Researcher: The target is Cupin 2, conserved barrel domain protein: MEREEFTQILAREGFKEVVTVTREPDGFLDAHTHPFEAKALILRGELQIKTGSAEQTYQAGQVFHLFADEPHSETYGPEGVAYLVGRK

The starting nanobody, numbered sequentially along its chain, is: QVQLQESGGGLVQAGGSLRLSCAASGRTSSYKLMGWFRQAPGKEREFVATIRLSGGTPYYTDSVKGRFTISRDNAKNTVYLQMNSLKPDDTAVYYCAAGIDKYIDPSSLYNYHYWGQGTQVTVSS

The two are predicted to dock like this:
Amino acid sequence: MEREEFTQILAREGFKEVVTVTREPDGFLDAHTHPFEAKALILRGELQIKTGSAEQTYQAGQVFHLFADEPHSETYGPEGVAYLVGRK
Amino acid sequence: QVQLQESGGGLVQAGGSLRLSCAASGRTSSYKLMGWFRQAPGKEREFVATIRLSGGTPYYTDSVKGRFTISRDNAKNTVYLQMNSLKPDDTAVYYCAAGIDKYIDPSSLYNYHYWGQGTQVTVSS
């Protein structure tokens, strides 16, 4: 998915805060929840997300979606990751 | 693995005081922010106060300035919220939160990655 199309989706779906996030190589964020929904387009690098029993790895051009209060953990690839994320 | 545990909530008369504590356990070395948000029934969760773990001036929402004080123990991942001159409008569930990013906006709940379960504060008139 291209950045322009993704930005239009975020606006249409009512995501109010849109920022770019960058994470360090080989880093991780252990299991947590947060009270906001997030939808993000990977710009470079790699991000693995584990939700319940599901695991998925995302690379540039792919989109991930986390609902509010959804438990998850994040692992970043050897080049780290950068993504454009909308939150509401 | 990471847990934020709030304590110190309760019922208090208007004009009274309470002190909230938030103890962080687990893998806490990555925290850059720790602070407090609150949520009244039927309302959105709102920023109350936060402190940068590297130091500096704490941040407060306008409605609590001069009444609430956030602090922490230098050697601990524990933050406190001293709440003085409490008003019925302060009634809410108070949530401790921690963030791992360098600051852009410490008042935005989107910059906090770890959240506690909340502690109820009720201020009677």
């Amino acid at each position: 998915m291209e950045r322009e199309e993704f930005t239009q989706i975020l606006a249409r779906e009512g995501f109010k805060e849109v920022v770019t996030v960058t994470r360090e190589p080989d880093g991780f964020l252990d299991a947590h929840t947060h009270p906001f929904e997030a939808k993000a387009l990977i710009l470079r690098g790699e991000l693995q997300i584990k939700t319940g029993s599901a695991e998925q790895t995302y690379q540039a051009g792919q989109v991930f979606h986390l609902f509010a209060d959804e438990p998850h953990s994040e692992t970043y690839g050897p080049e780290g990751v950068a993504y454009l994320v909308g939150r509401k | 693995q990471v847990q934020l545990q709030e304590s110190g909530g309760g019922l208090v008369q208007a004009g009274g005081s309470l002190r909230l504590s938030c103890a962080a356990s687990g893998r806490t070395s990555s925290y850059k922010l720790m602070g407090w948000f609150r949520q009244a029934p039927g309302k959105e969760r709102e920023f109350v106060a936060t402190i940068r773990l590297s130091g500096g001036t704490p941040y407060y929402t306008d409605s609590v300035k001069g009444r609430f004080t956030i602090s922490r123990d230098n050697a601990k991942n524990t933050v406190y919220l001293q709440m003085n001159s409490l008003k019925p409008d302060d009634t809410a569930v108070y949530y401790c939160a921690a963030g791992i990013d360098k600051y852009i906006d410490p008042s935005s709940l989107y910059n906090y990655h770890y959240w506690g379960q909340g502690t109820q504060v009720t201020v009677s008139s």

Modeller: Every structure and outcome here is a computed prediction, and none is a measurement.

Researcher: Take S108H/L109A/Y110A in CDR3. Ser108 hydrogen-bonds to the target's Glu17, and Leu109 rests on its Phe36. Tyr110 lies against target Glu17, Phe36, Arg87 and Lys88, with a backbone hydrogen bond to Arg87.

Modeller: This mutant is predicted to be very harmful and has no reliable placement. The alanines probably leave too little nonpolar surface against the target, though the three substitutions can't be separated.

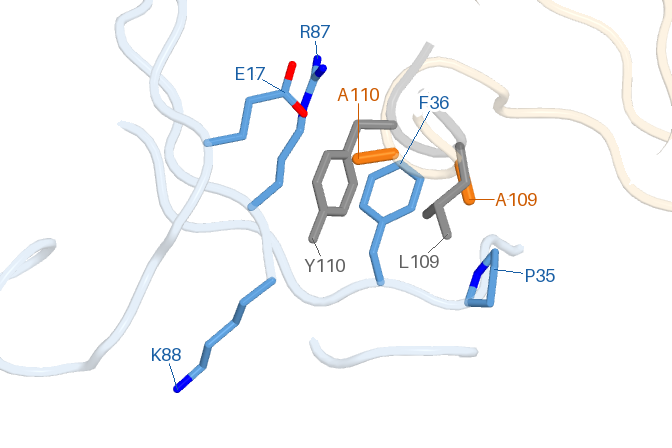
Y110A and L109A overlaid on the baseline pose near target Glu17, Phe36 and Arg87, with old side chains gray, new ones orange and target residues blue. Dashes in these pictures mark polar contacts in a single prediction; the text counts only contacts that most of the models share.

Researcher: What about Y110H/Y114H? Tyr114, also in CDR3, leans on the target's Leu29 and His32.

Modeller: The pair is predicted to be strongly harmful, leaving the binding mode uncertain. Histidine keeps a ring, but a smaller, more polar one that may cover these surfaces poorly.

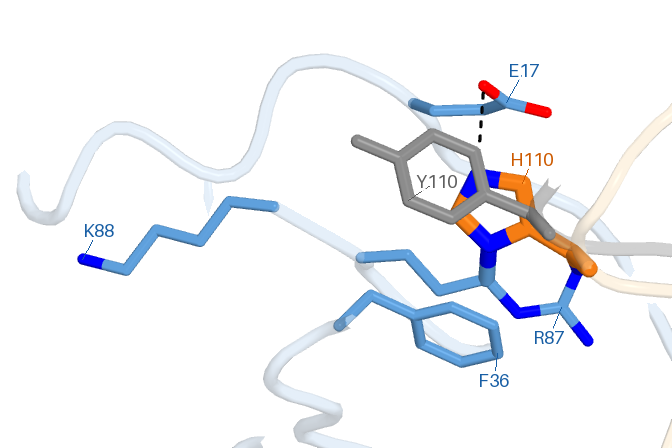
Y110H beside target Glu17, Phe36, Arg87 and Lys88.

Researcher: And L109T alone, at the contact with target Phe36?

Modeller: It is predicted to be very harmful, and no dependable pose emerges. Threonine is shorter and partly polar, so I infer that Leu109's nonpolar reach toward that ring matters.

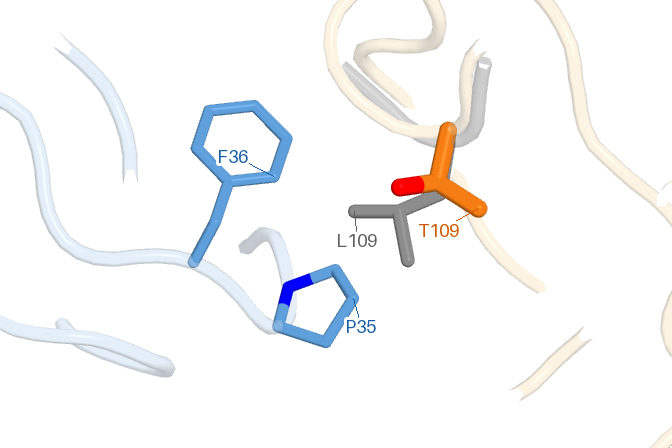
L109T beside target Pro35 and Phe36.

Researcher: L109Y/Y110Q/H113F changes both residues on target Phe36, plus CDR3's His113, which hydrogen-bonds to target Arg23 and touches target Leu29.

Modeller: Together they are predicted to be severely harmful, with the nanobody's position unresolved. Position 110 gives up its ring and position 113 its hydrogen-bonding side chain, and either could contribute.

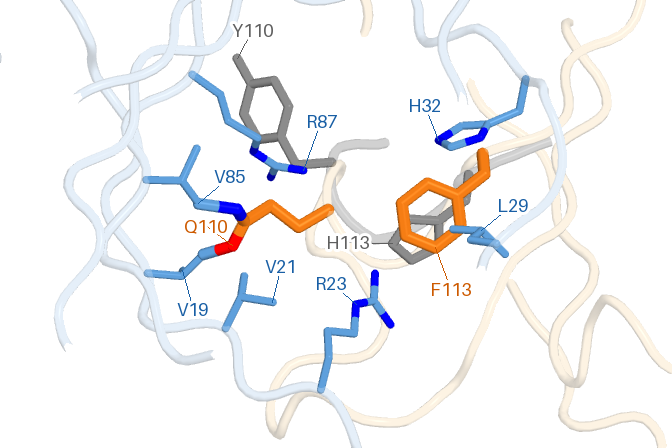
Y110Q and H113F with target Arg23, Leu29, His32 and Arg87.

Researcher: How about G99S/L109R/Y110S? Gly99 in CDR3 has no lasting target contact, while the other two share target Phe36.

Modeller: Again the mutant is predicted to be very harmful, and its pose is doubtful. A charged arginine and a small serine seem poor replacements for nonpolar packing.

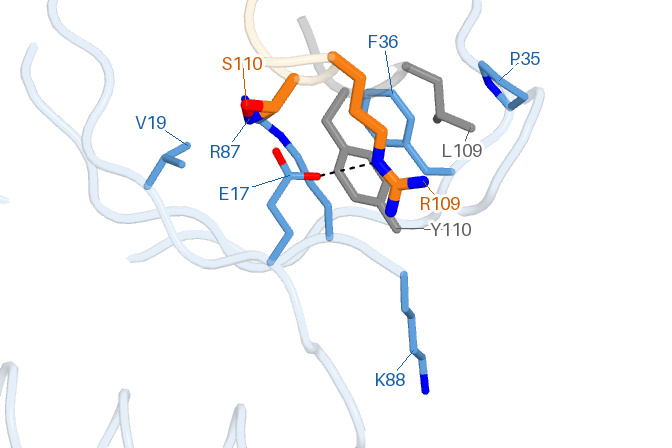
Y110S and L109R near target Glu17, Phe36, Arg87 and Lys88.

Researcher: Suppose L109Y/Y110H puts rings at both positions facing target Phe36?

Modeller: That is predicted to be highly harmful, with no trustworthy arrangement. Aromatic character alone appears insufficient; size and polarity may count too.

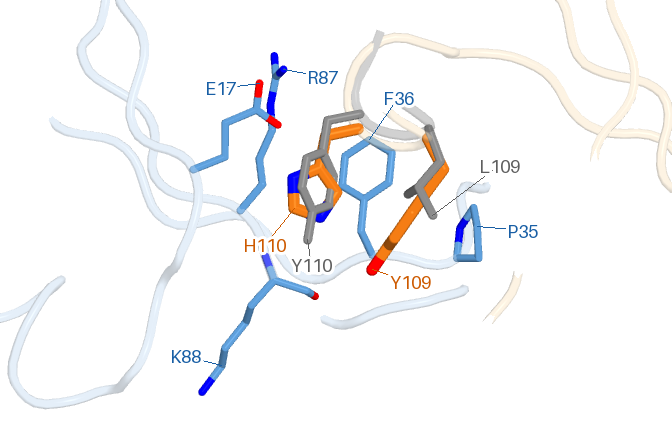
Y110H and L109Y overlaid on the baseline pose near target Glu17, Phe36 and Arg87.

Researcher: K32E/L109P/Y110D changes the same pair and reverses the charge of Lys32, a CDR1 residue with no steady partner on the target.

Modeller: The combination is predicted to be very harmful and finds no convincing pose. Proline may distort the loop. Aspartate might suit target Arg87 and Lys88, but it has no ring, and the target's Glu17 could repel it.

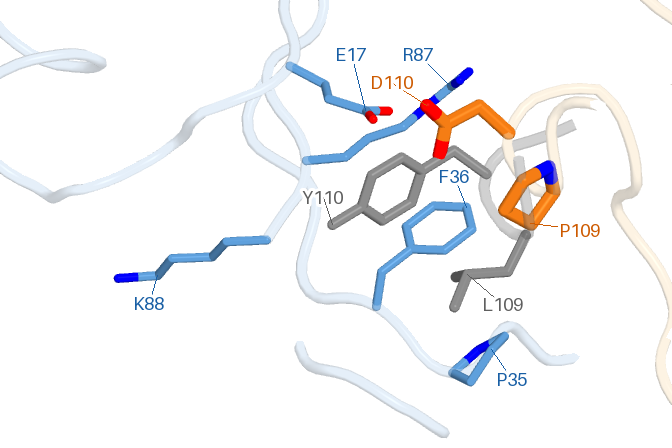
Y110D and L109P near target Glu17, Phe36, Arg87 and Lys88.

Researcher: What does Y110V do alone, where tyrosine spans target Glu17, Phe36, Arg87 and Lys88?

Modeller: By itself it is predicted to be strongly harmful, and the complex becomes ill defined. Valine is nonpolar but short and branched, so this site probably needs a broader, flatter side chain.

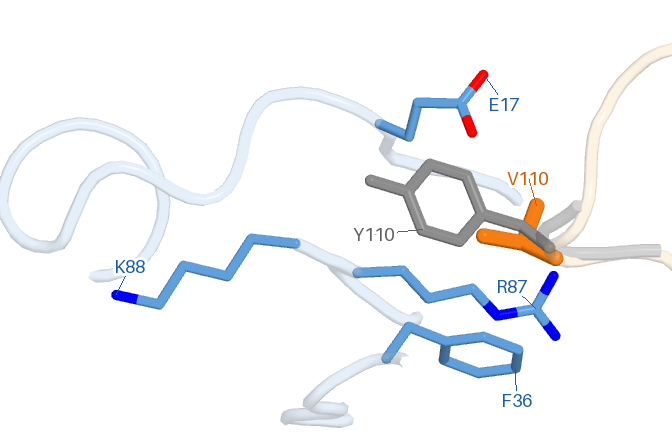
Y110V beside target Glu17, Phe36, Arg87 and Lys88.

Researcher: Consider R27K/D101E/Y110F. Besides Tyr110, it changes Arg27 in CDR1, which lies on target Phe28, and Asp101 in CDR3, which forms a salt bridge with target Arg23.

Modeller: This one is predicted to be harmful, though less severely, and its placement is unreliable. Charges and ring are preserved, so altered side-chain geometry may be responsible, but I can't say at which position. The starting design remains the baseline.

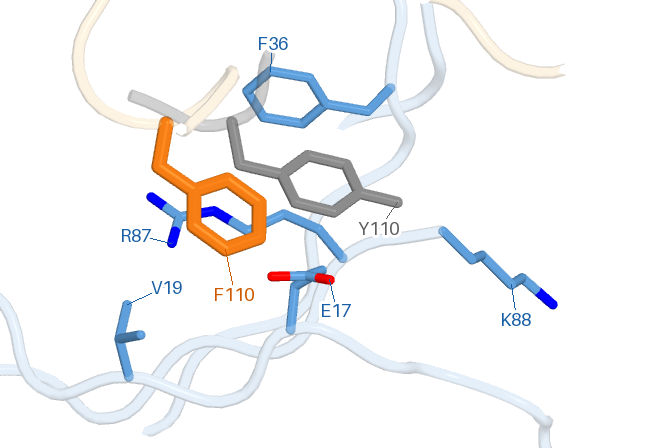
Y110F near target Glu17, Phe36, Arg87 and Lys88.

Researcher: And S30H? Ser30 in CDR1 makes no consistent contact with the target.

Modeller: The substitution is predicted to be helpful and becomes the baseline. His30 only grazes target Leu29, while Arg27 gains a hydrogen bond to the backbone of target Phe28. The benefit may be indirect, through how CDR1 sits.

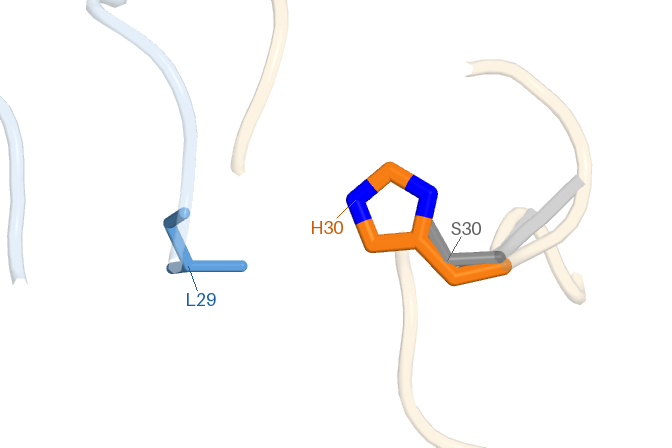
S30H beside target Leu29.

Researcher: H30S/Y110S then undoes that light touch on target Leu29 and shrinks the side chain at target Phe36 and Arg87.

Modeller: It is predicted to be very harmful, with no settled pose. The starting design has a defined pose with Ser30, so the missing ring at 110 is the likelier cause. His30 stays.

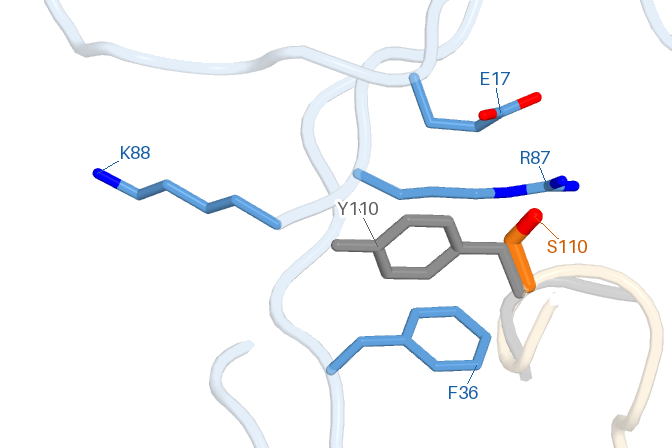
Y110S overlaid on the baseline pose near target Glu17, Phe36, Arg87 and Lys88.

Researcher: What about Y110F/H113N? Tyr110 has its usual partners, and His113 hydrogen-bonds to target Arg23.

Modeller: The pair is predicted to be helpful, and both enter the baseline. Phe110 keeps the packing and the backbone bond to target Arg87, so the hydroxyl looks dispensable. Asn113 only brushes target Arg23, Leu29, His32, Thr33 and His34. These contacts don't explain the gain or show which substitution supplies it. They do cast suspicion on R27K or D101E in the earlier triple mutant.

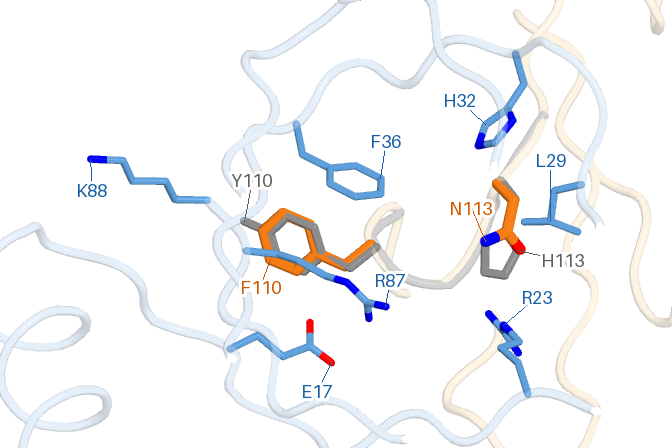
Y110F and H113N with target Arg23, Leu29, His32, Phe36 and Arg87.

Researcher: How does F110Q fare, replacing the ring against target Glu17, Phe36, Arg87 and Lys88?

Modeller: Glutamine there is predicted to be very harmful. It retains the Glu17 and Arg87 contacts, backbone bond included, but loses Phe36 and Lys88. That bond apparently isn't enough without the ring's packing.

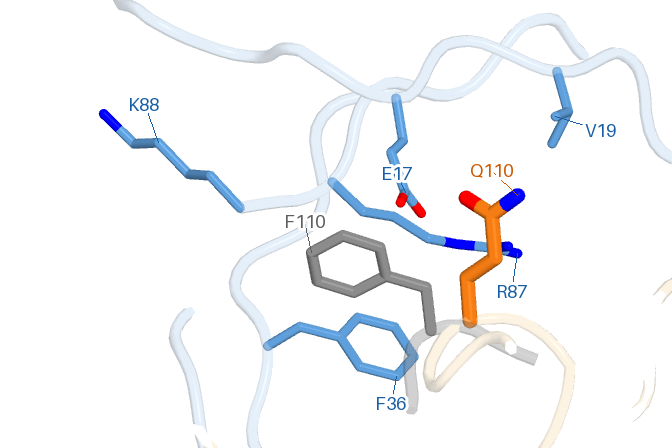
F110Q near target Glu17, Phe36, Arg87 and Lys88.

Researcher: Take Y31F/N111K/Y114F. Tyr31 in CDR1 has no stable target contact, Asn111 in CDR3 skims target Arg87, and Tyr114 rests on target Leu29 and His32.

Modeller: The trio is predicted to be helpful and is carried forward. Phe114 keeps its partners and adds target Asp30, which Arg27 now also packs against and forms a salt bridge with. Lys111 lightly touches target Glu17, and Phe31 still has no steady partner. A closer fit around Asp30 is a plausible reason, but no single substitution can take the credit.

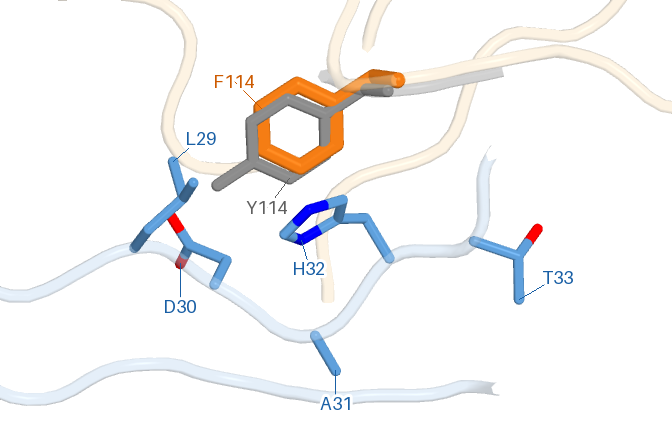
Y114F beside target Leu29, Asp30 and His32.

Researcher: And F110W, a larger ring where phenylalanine packs around target Phe36 and bonds through its backbone to target Arg87?

Modeller: Tryptophan is predicted to be strongly harmful. It packs against the same residues, and Lys111 gains a salt bridge to target Glu17, but the backbone bond disappears. The extra bulk probably pushes the loop out of position.

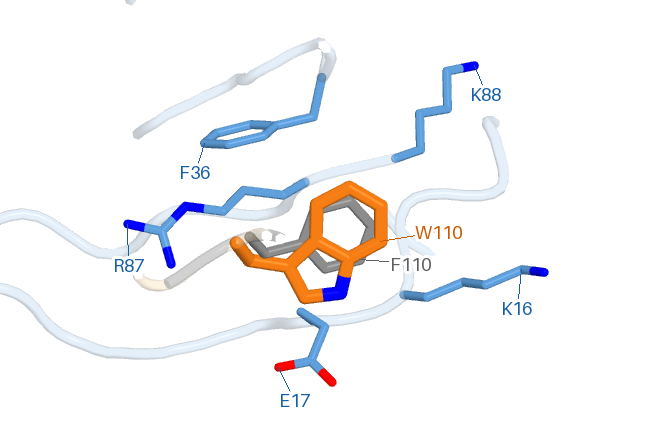
F110W near target Glu17, Phe36, Arg87 and Lys88.

Researcher: What of R27K/N113Q? Arg27 packs on target Phe28 and Asp30, bonding to the former's backbone and the latter's carboxylate. Asn113 lightly contacts target Arg23, Leu29 and the stretch from His32 to His34.

Modeller: These two are predicted to be very harmful. Lys27 merely grazes Asp30, and Gln113 makes only faint contacts. Ser108 loses its bond to target Glu17 and Phe114 its packing on Asp30, although Lys111 forms a salt bridge with Glu17. Lysine probably can't reproduce the interactions of arginine's flat guanidinium group, but N113Q may share the blame.

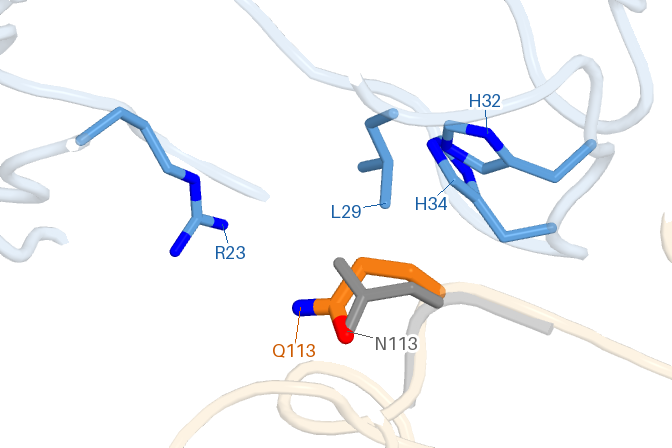
N113Q near target Arg23, Leu29, His32 and His34.

Researcher: Which design is best overall?

Modeller: The one carrying S30H/Y31F/Y110F/N111K/H113N/Y114F, which is predicted to be far better than the start and has a well-defined modelled interface: QVQLQESGGGLVQAGGSLRLSCAASGRTSHFKLMGWFRQAPGKEREFVATIRLSGGTPYYTDSVKGRFTISRDNAKNTVYLQMNSLKPDDTAVYYCAAGIDKYIDPSSLFKYNFWGQGTQVTVSS

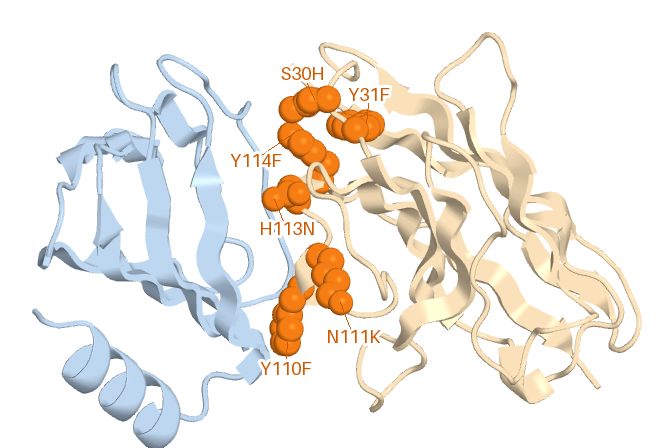
The final complex, with the target pale blue, the binder pale orange and side chains that differ from the start as orange spheres.

Researcher: So what does this target want from a binder?

Modeller: The predictions favor phenylalanine or tyrosine at binder position 110, packed against target Glu17, Phe36, Arg87 and Lys88 with the backbone bond to Arg87 intact. Next to it they favor nonpolar Leu109 on Phe36. Along the target's loop, the best design uses Arg27 at Phe28 and Asp30, and Phe114 across Leu29, Asp30 and His32. His30 in the binder's CDR1 also helps.

Around these, Asp101 pairs with target Arg23, Ser108 bonds to target Glu17, and Ile100 packs on target Arg23 and Leu29. The framework contributes Val2 at target Asp30, Arg45 at Pro35, and Trp115 at His34 and Pro35. None of these supporting residues is changed on its own, so their importance is less certain.

The predictions argue against small, polar or oversized side chains at 110 and against replacing Leu109. More tentatively, they discourage lysine at 27, which appears only in combinations.